# Minibinder design against a pyridoxamine 5'-phosphate oxidase N-terminal domain-containing protein

The target is a pyridoxamine 5'-phosphate oxidase N-terminal domain-containing protein from Micrococcales.

Target sequence: MTVPDTLWREIGASPFISLGTYRRNGALVAVPVWVARDGDELVVTSERATGKVKRLRNDGRVTLRPCSRMGAVEPDAITVEATGRIAGPATADARADTALRRKYGFQYRAILGVEALVRRLQRKPGDRVIIRISRTP

Starting binder: IIEKIIEFFEILIEYINDYDEFIEEAERRRRRRRRSGRGESEEEDEEFFDIKEKLQIKTMALISPFAEIIELIAKLA

This is the structural model for those sequences.
């Protein structure tokens, strides 16, 4: 069953989305993420070394619910099921970068800048990937 | 304005609690390595990454209001 276009646009327009990913035992773990539209897909930037990325490598099913900045979801919030994949390094995905920067503006640049500074002080290379989310056929 | 200051400190308190959890989990991982001599399992890595991510989310929540103010000032210039 395909998610209607209007609902998909609403999800992509929300300031924050609770992105749910599944553990191997079937338990759902949800975290708030920034999301932007790129055509028929949604793009999410994530550090590679996060639980959601590890979970997506094993199970591409995801849930999407509008949420607060801190991940609070209303009891009656809609839940959209979709399919997520690791699309590759963030540095190689200019369309995802453009979409996120257009939606979040300086907030996006500031957060990435602070992260880059912290990683430089820790002598760790940057390691972000783009998660692309599409409606499940 | 007072509401936003209250919200900032509420988030800061939560950040401190998440930081304590992160430190405790890091210590548990070190003790497990010493006892077993083995590296972490995939499930142990996943849990640690989730705890760290909670901390990062609060970091971003503390920074974002300032970034919004800076952007507004830049638009007026």
């Amino acid at each position: 069953m395909t998610v209607p276009d209007t609902l998909w646009r609403e999800i992509g327009a929300s300031p924050f989305i609770s992105l749910g990913t599944y553990r191997r035992n079937g338990a759902l773990v949800a975290v708030p993420v920034w999301v932007a539209r790129d055509g028929d897909e949604l793009v999410v930037t994530s550090e590679r070394a996060t639980g959601k990325v590890k979970r997506l490598r094993n199970d591409g099913r995801v849930t999407l619910r509008p949420c607060s900045r801190m991940g609070a979801v209303e009891p009656d919030a809609i839940t959209v099921e979709a399919t997520g994949r690791i699309a590759g390094p963030a540095t190689a995905d200019a369309r995802a970068d453009t979409a996120l920067r257009r939606k979040y503006g300086f907030q996006y640049r500031a957060i990435l800048g602070v992260e880059a500074l912290v990683r430089r002080l820790q002598r760790k290379p940057g390691d972000r990937v783009i998660i692309r989310i599409s409606r499940t056929p | 304005i007072i509401e936003k200051i209250i919200e900032f400190f509420e988030i800061l308190i939560e950040y401190i609690n998440d930081y304590d959890e992160f430190i405790e989990e890091a210590e548990r991982r070190r003790r497990r390595r010493r006892r077993s001599g083995r590296g972490e399992s995939e499930e142990e890595d996943e849990e640690f990454f989730d705890i760290k991510e909670k901390l990062q989310i609060k970091t971003m929540a503390l920074i974002s209001p300032f970034a919004e103010i800076i952007e507004l000032i830049a638009k007026l210039a």

All structures and binding effects here are computed, not measured, and may be mistaken.

Step 1. Computed for E53D and A67D: weaker binding to the target. Both lie in the binder's second helix, where one shortens an acid and the other adds one. Neither the starting binder, which remains the parent sequence, nor the variant docks reliably, so contacts cannot explain the loss.

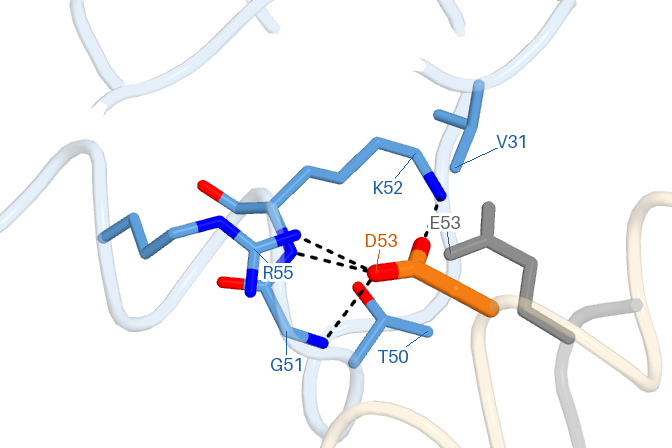
E53D beside target V31, T50, G51, K52 and R55, with the old side chain gray, the new one orange and target residues blue. Only one of the repeated predictions is pictured each time, with dashes for its possible hydrogen bonds; the text counts only contacts that most of the models share.

Step 2. When it comes to K52A and I70R, predicted binding gets worse. The pair removes a positive charge from the binder's second helix and adds one farther along. With no dependable placement before or after, the cause is unclear.

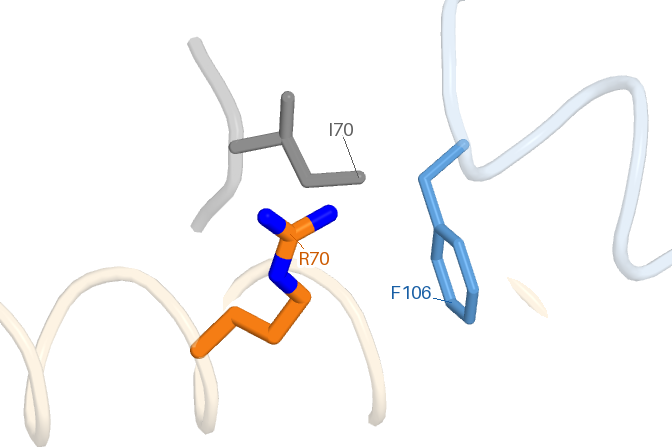
I70R near target F106, with the old binder laid onto the new pose.

Step 3. D50S and Q56K make a binder expected to be poorer than the parent sequence. The second helix loses an acid and gains a base, but its position on the target is still too uncertain to interpret.

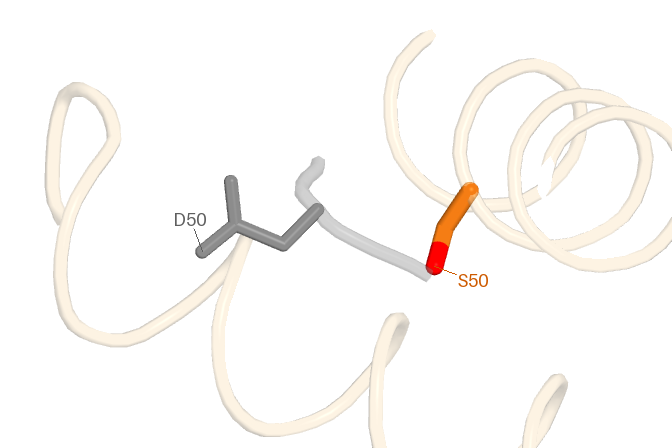
D50S, with the old binder laid onto the new pose and no target residue close enough to draw.

Step 4. With K52A and P65I, modelled binding improves, and both substitutions enter the parent sequence. The binder now takes a defined position, with its I65 against target R69 and its A52 making no lasting contact. Removing proline plausibly steadies the second helix, though this step cannot divide the credit.

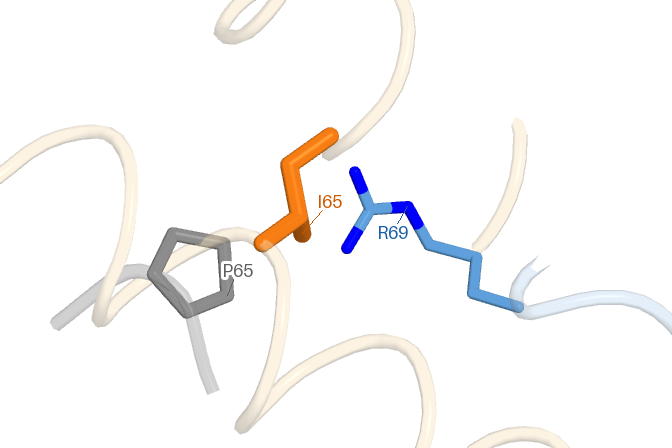
P65I beside target R69.

Step 5. E46Q, compared with the parent sequence, produces looser predicted binding. Binder E46, in the second helix, forms salt bridges with target R23 and R55 and rests against K54 and R55. Glutamine still touches R23 and R55 but loses the bridges, suggesting that the charge matters.

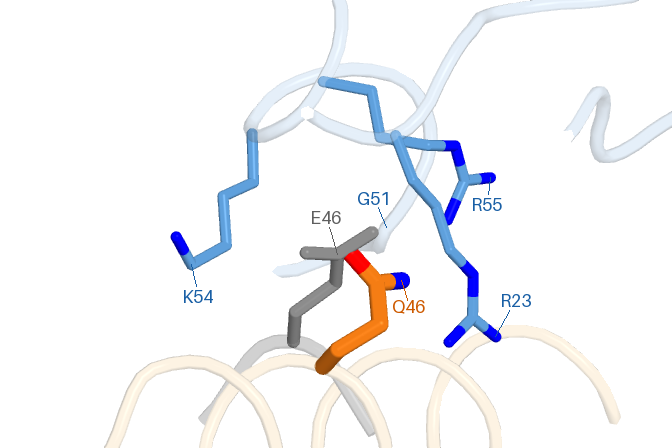
E46Q among target R23, G51, K54 and R55.

Step 6. Computed for D45N and D50G: much weaker binding, with no reliable docking. In the parent's second helix, D45 leans on target K54, and D50 pairs with target R23 and R55. Lost negative charge and glycine's tendency to loosen helices could both contribute.

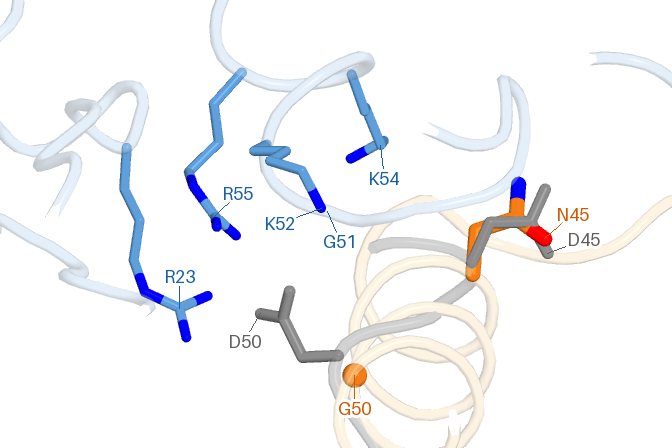
D45N and D50G near target R23, K54 and R55.

Step 7. As for K58I, predicted binding gets worse. Binder K58, in the second helix, lies against target M70, whereas the variant cannot be placed with confidence. A more hydrophobic side chain is apparently not enough to suit this methionine.

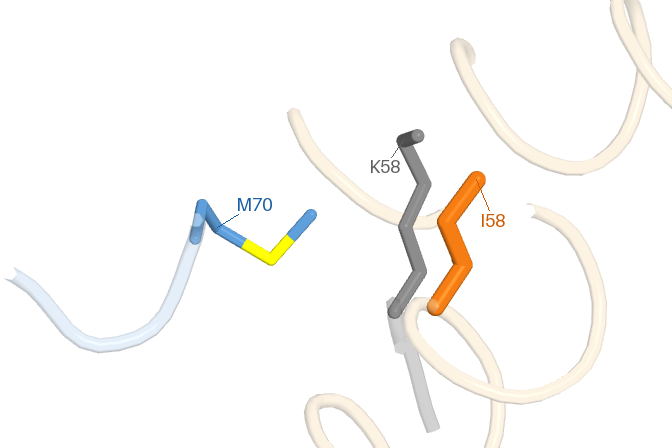
K58I beside target M70.

Step 8. I63R and S64E give a binder predicted to be poorer than the parent sequence. On the second helix, I63 nestles against target Q107, A110 and I111, while S64 touches target F16 and hydrogen-bonds to R69. Docking becomes uncertain, perhaps because long, charged side chains fit poorly on this partly nonpolar surface.

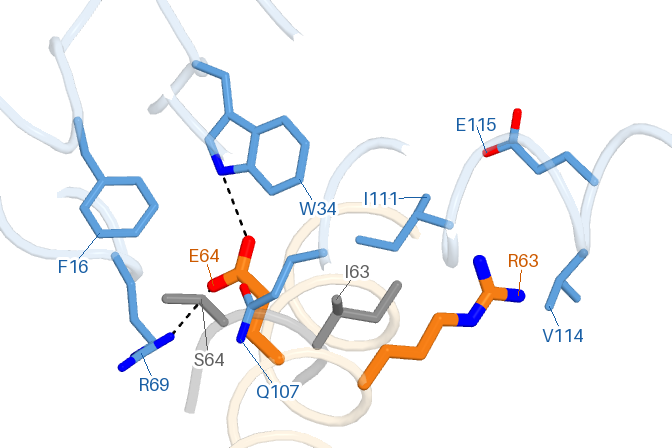
I63R and S64E near target F16, W34, R69, Q107 and I111.

Step 9. With E46D, modelled binding is essentially unaffected, and the parent sequence stands. The shorter acid keeps the salt bridge to target R23 and trades R55 for K54. Binder E42 also gains a bridge to target K54, and binder F49 and E53 gain hydrogen bonds to the backbone of target G51, without a clear net benefit.

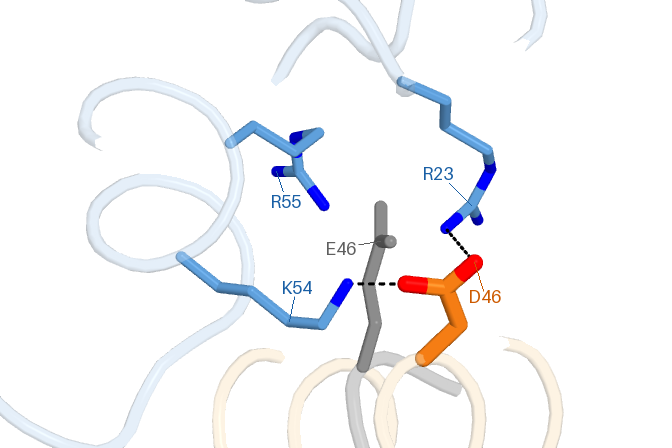
E46D among target R23, K54 and R55.

Step 10. K58M, set against the parent sequence, produces looser computed binding. Lysine's contact with target M70 again gives way to an uncertain placement. Methionine is unbranched, so isoleucine's branching cannot account for both losses; lysine's charge may matter, although the contacts do not show why.

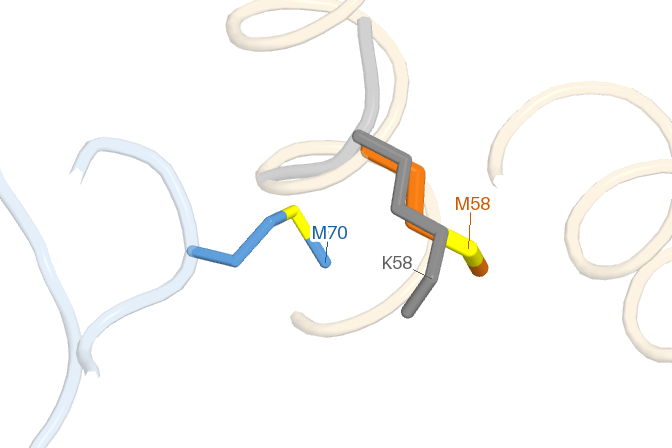
K58M beside target M70.

Step 11. Computed for E53I: much weaker binding. Binder E53, in the second helix, sits against target V31 and T50 and forms a salt bridge with target K52. Isoleucine cannot pair with that lysine, and the binder loses its defined position. This lone substitution points to the glutamate as an anchor.

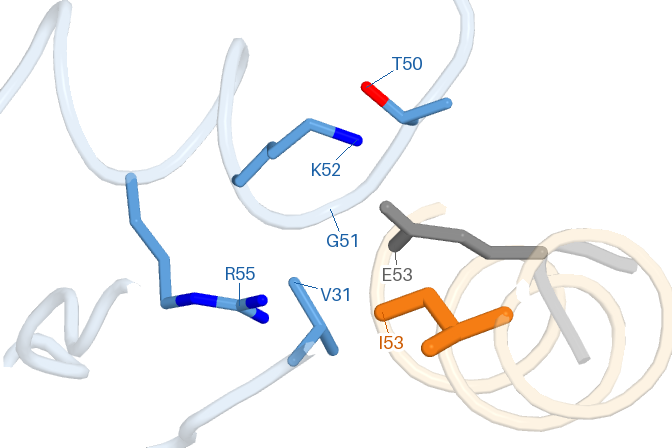
E53I laid onto the earlier design's pose, near target V31, T50, K52 and R55.

Step 12. When it comes to I11T and D50Y, predicted binding gets far worse. I11, on the binder's first helix, touches target M70, and threonine offers less nonpolar surface. Tyrosine puts a bulky neutral ring where binder D50 bridges target R23 and R55. Either change could underlie the loss of reliable docking.

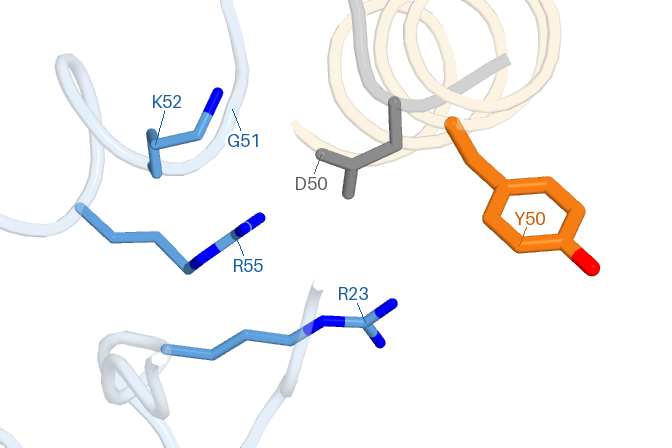
D50Y near target R23, G51, K52 and R55.

Step 13. F49W and E53M make a binder expected to be far poorer than the parent sequence, with no settled placement. Binder F49, in the second helix, fits against target A49, T50 and K54, where tryptophan may be too large. However, removing binder E53's bridge to target K52 could suffice, as step 11 suggests.

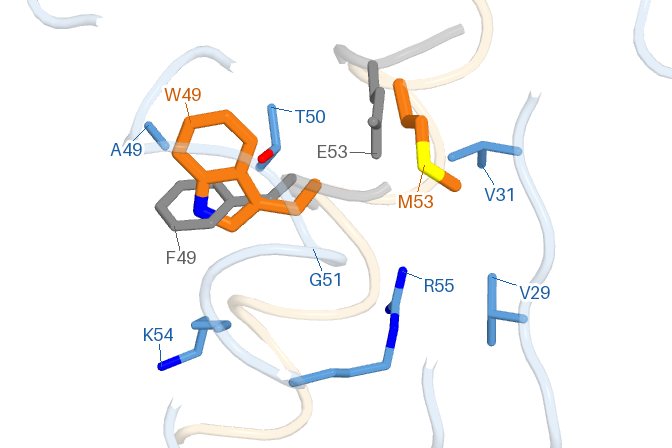
F49W and E53M laid onto the earlier design's pose, near target V31, A49, T50 and K54.

Step 14. With E42S and D50G, modelled binding suffers and docking becomes doubtful. The second helix gives up E42, which pairs with target R24, and D50, which pairs with target R23 and R55. The loss is milder than in step 6, hinting that E42S is better tolerated than D45N alongside D50G.

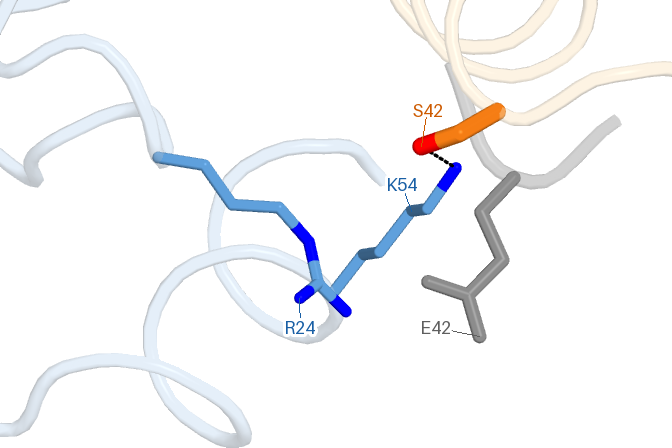
E42S near target R24 and K54.

Step 15. E53R and K58A, compared with the parent sequence, produce far looser predicted binding. Arginine puts a positive charge where glutamate meets target K52, and alanine trims the side chain touching target M70. No trustworthy arrangement emerges, and both positions are already sensitive to single substitutions.

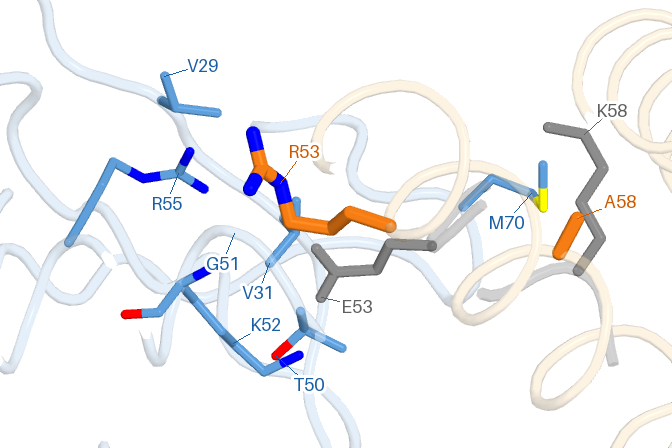
E53R and K58A laid onto the earlier design's pose, near target V31, K52, R55 and M70.

Step 16. Computed for Q56D: roughly unaltered binding, so the parent sequence stays. Binder Q56, in the second helix, only grazes target E47, E115 and R128. Aspartate forms salt bridges with target K52 and R128, while binder E53 gains hydrogen bonds to the backbone of target G51 and K52. Repulsion between the aspartate and target E47 and E115 may offset these gains.

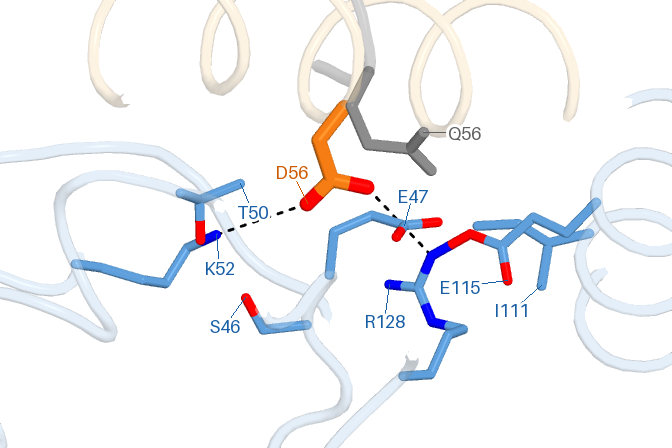
Q56D among target E47, K52, E115 and R128.

Step 17. As for I70R, predicted binding gets better, and the substitution is kept. Binder I70 has no consistent partner, but the longer arginine reaches target F106, whose aromatic ring may suit its flat, charged tip. This design differs from the step 2 variant only by P65I, which supports the value of replacing that proline.

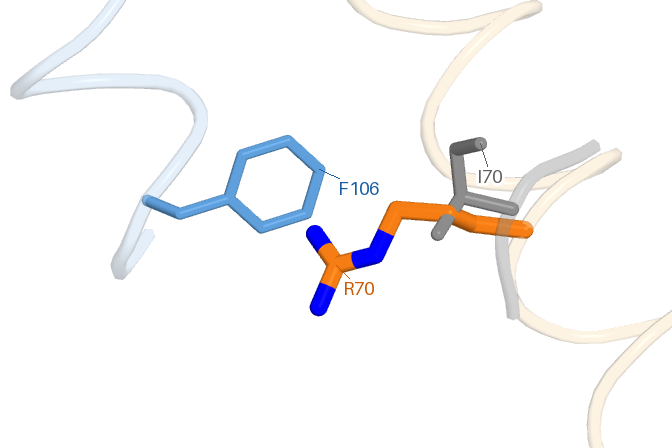
I70R beside target F106.

Step 18. Q56E and A67D give a binder predicted to be better than the parent sequence, and both are carried forward. In the current parent, binder Q56 hydrogen-bonds to target E47; glutamate bonds to that residue's backbone and adds salt bridges to target K52 and R128. Binder D67 keeps alanine's contacts with target F106 and Q107 and adds a hydrogen bond to Q107. Elsewhere, hydrogen bonds to target G51 appear and binder M60 leaves target F16. Neither substitution can be credited alone.

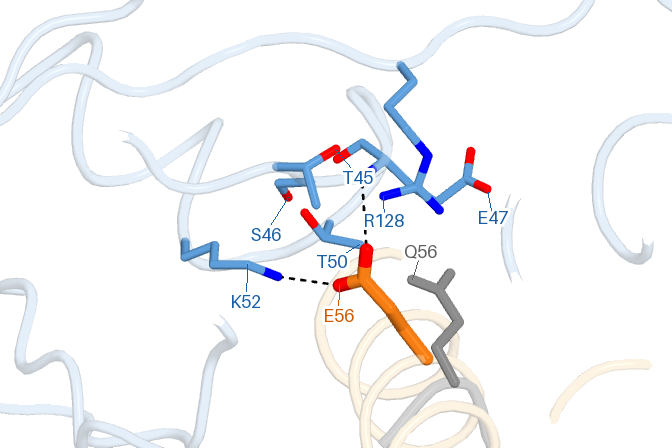
Q56E among target E47, T50, K52 and R128.

Step 19. With E46D, modelled binding improves, and the substitution is kept. The acid again holds target R23 and switches its other salt bridge from R55 to K54, while binder E53 loses some packing against target K52. The same switch is neutral in step 9, so the benefit seems to depend on the substitutions adopted since, for reasons the contacts leave open.

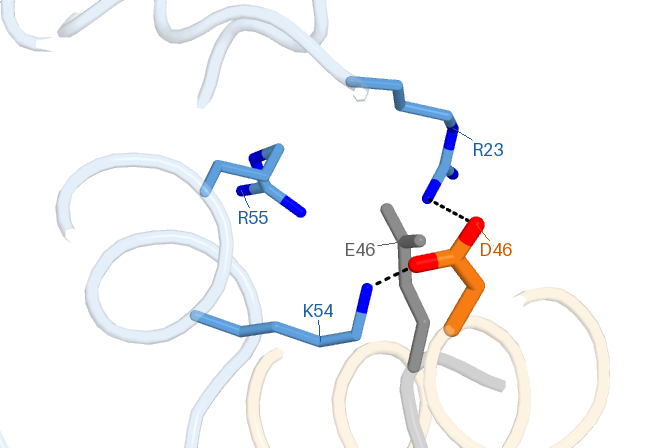
E46D beside target R23, K54 and R55.

The best design comes from step 19 and carries E46D, K52A, Q56E, P65I, A67D and I70R. It has a confidently modelled interface and is predicted to bind far better than the starting binder.

Final binder: IIEKIIEFFEILIEYINDYDEFIEEAERRRRRRRRSGRGESEEEDDEFFDIAEKLEIKTMALISIFDEIRELIAKLA

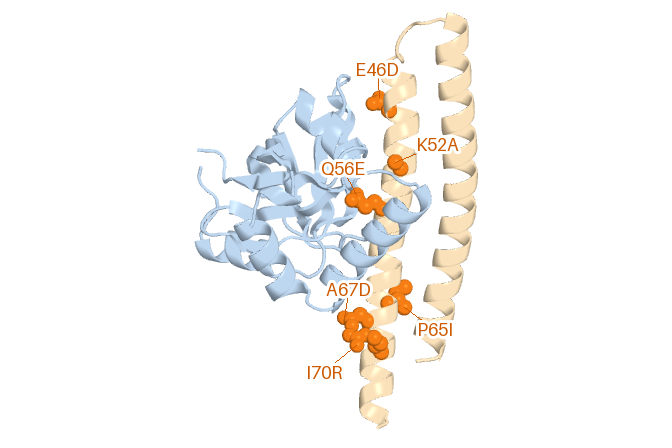
The final complex, with the target pale blue, the binder pale orange and side chains that differ from the start as orange spheres.

The predictions favor an acidic face on the binder's second helix. Binder E42, D46 and D50 meet the basic patch of target R23, R24, K54 and R55. Binder E53 pairs with target K52 and R55, and binder E56 with target K52 and R128. Single substitutions support acids at 46 and 53, while the case at 42, 50 and 56 rests on paired changes and contacts.

Nonpolar packing accompanies these charges in the model: binder F49 on target A49 and T50, binder I57 on target V31 and P32, binder M60 on target W34, and binder I63 on target A110 and I111. Target R69 is met by binder E7, S64 and E68. The predictions also favor lysine at binder position 58, isoleucine over proline at 65 and, with that isoleucine present, arginine at 70 reaching target F106. Aspartate at 67 is favored together with E56.

They disfavor neutralizing or reversing the interface acids, replacing binder K58 with a nonpolar residue, and charging binder positions 63 and 64 together. A substitution that brings no predicted gain in one parent sequence can still be worth retrying in another.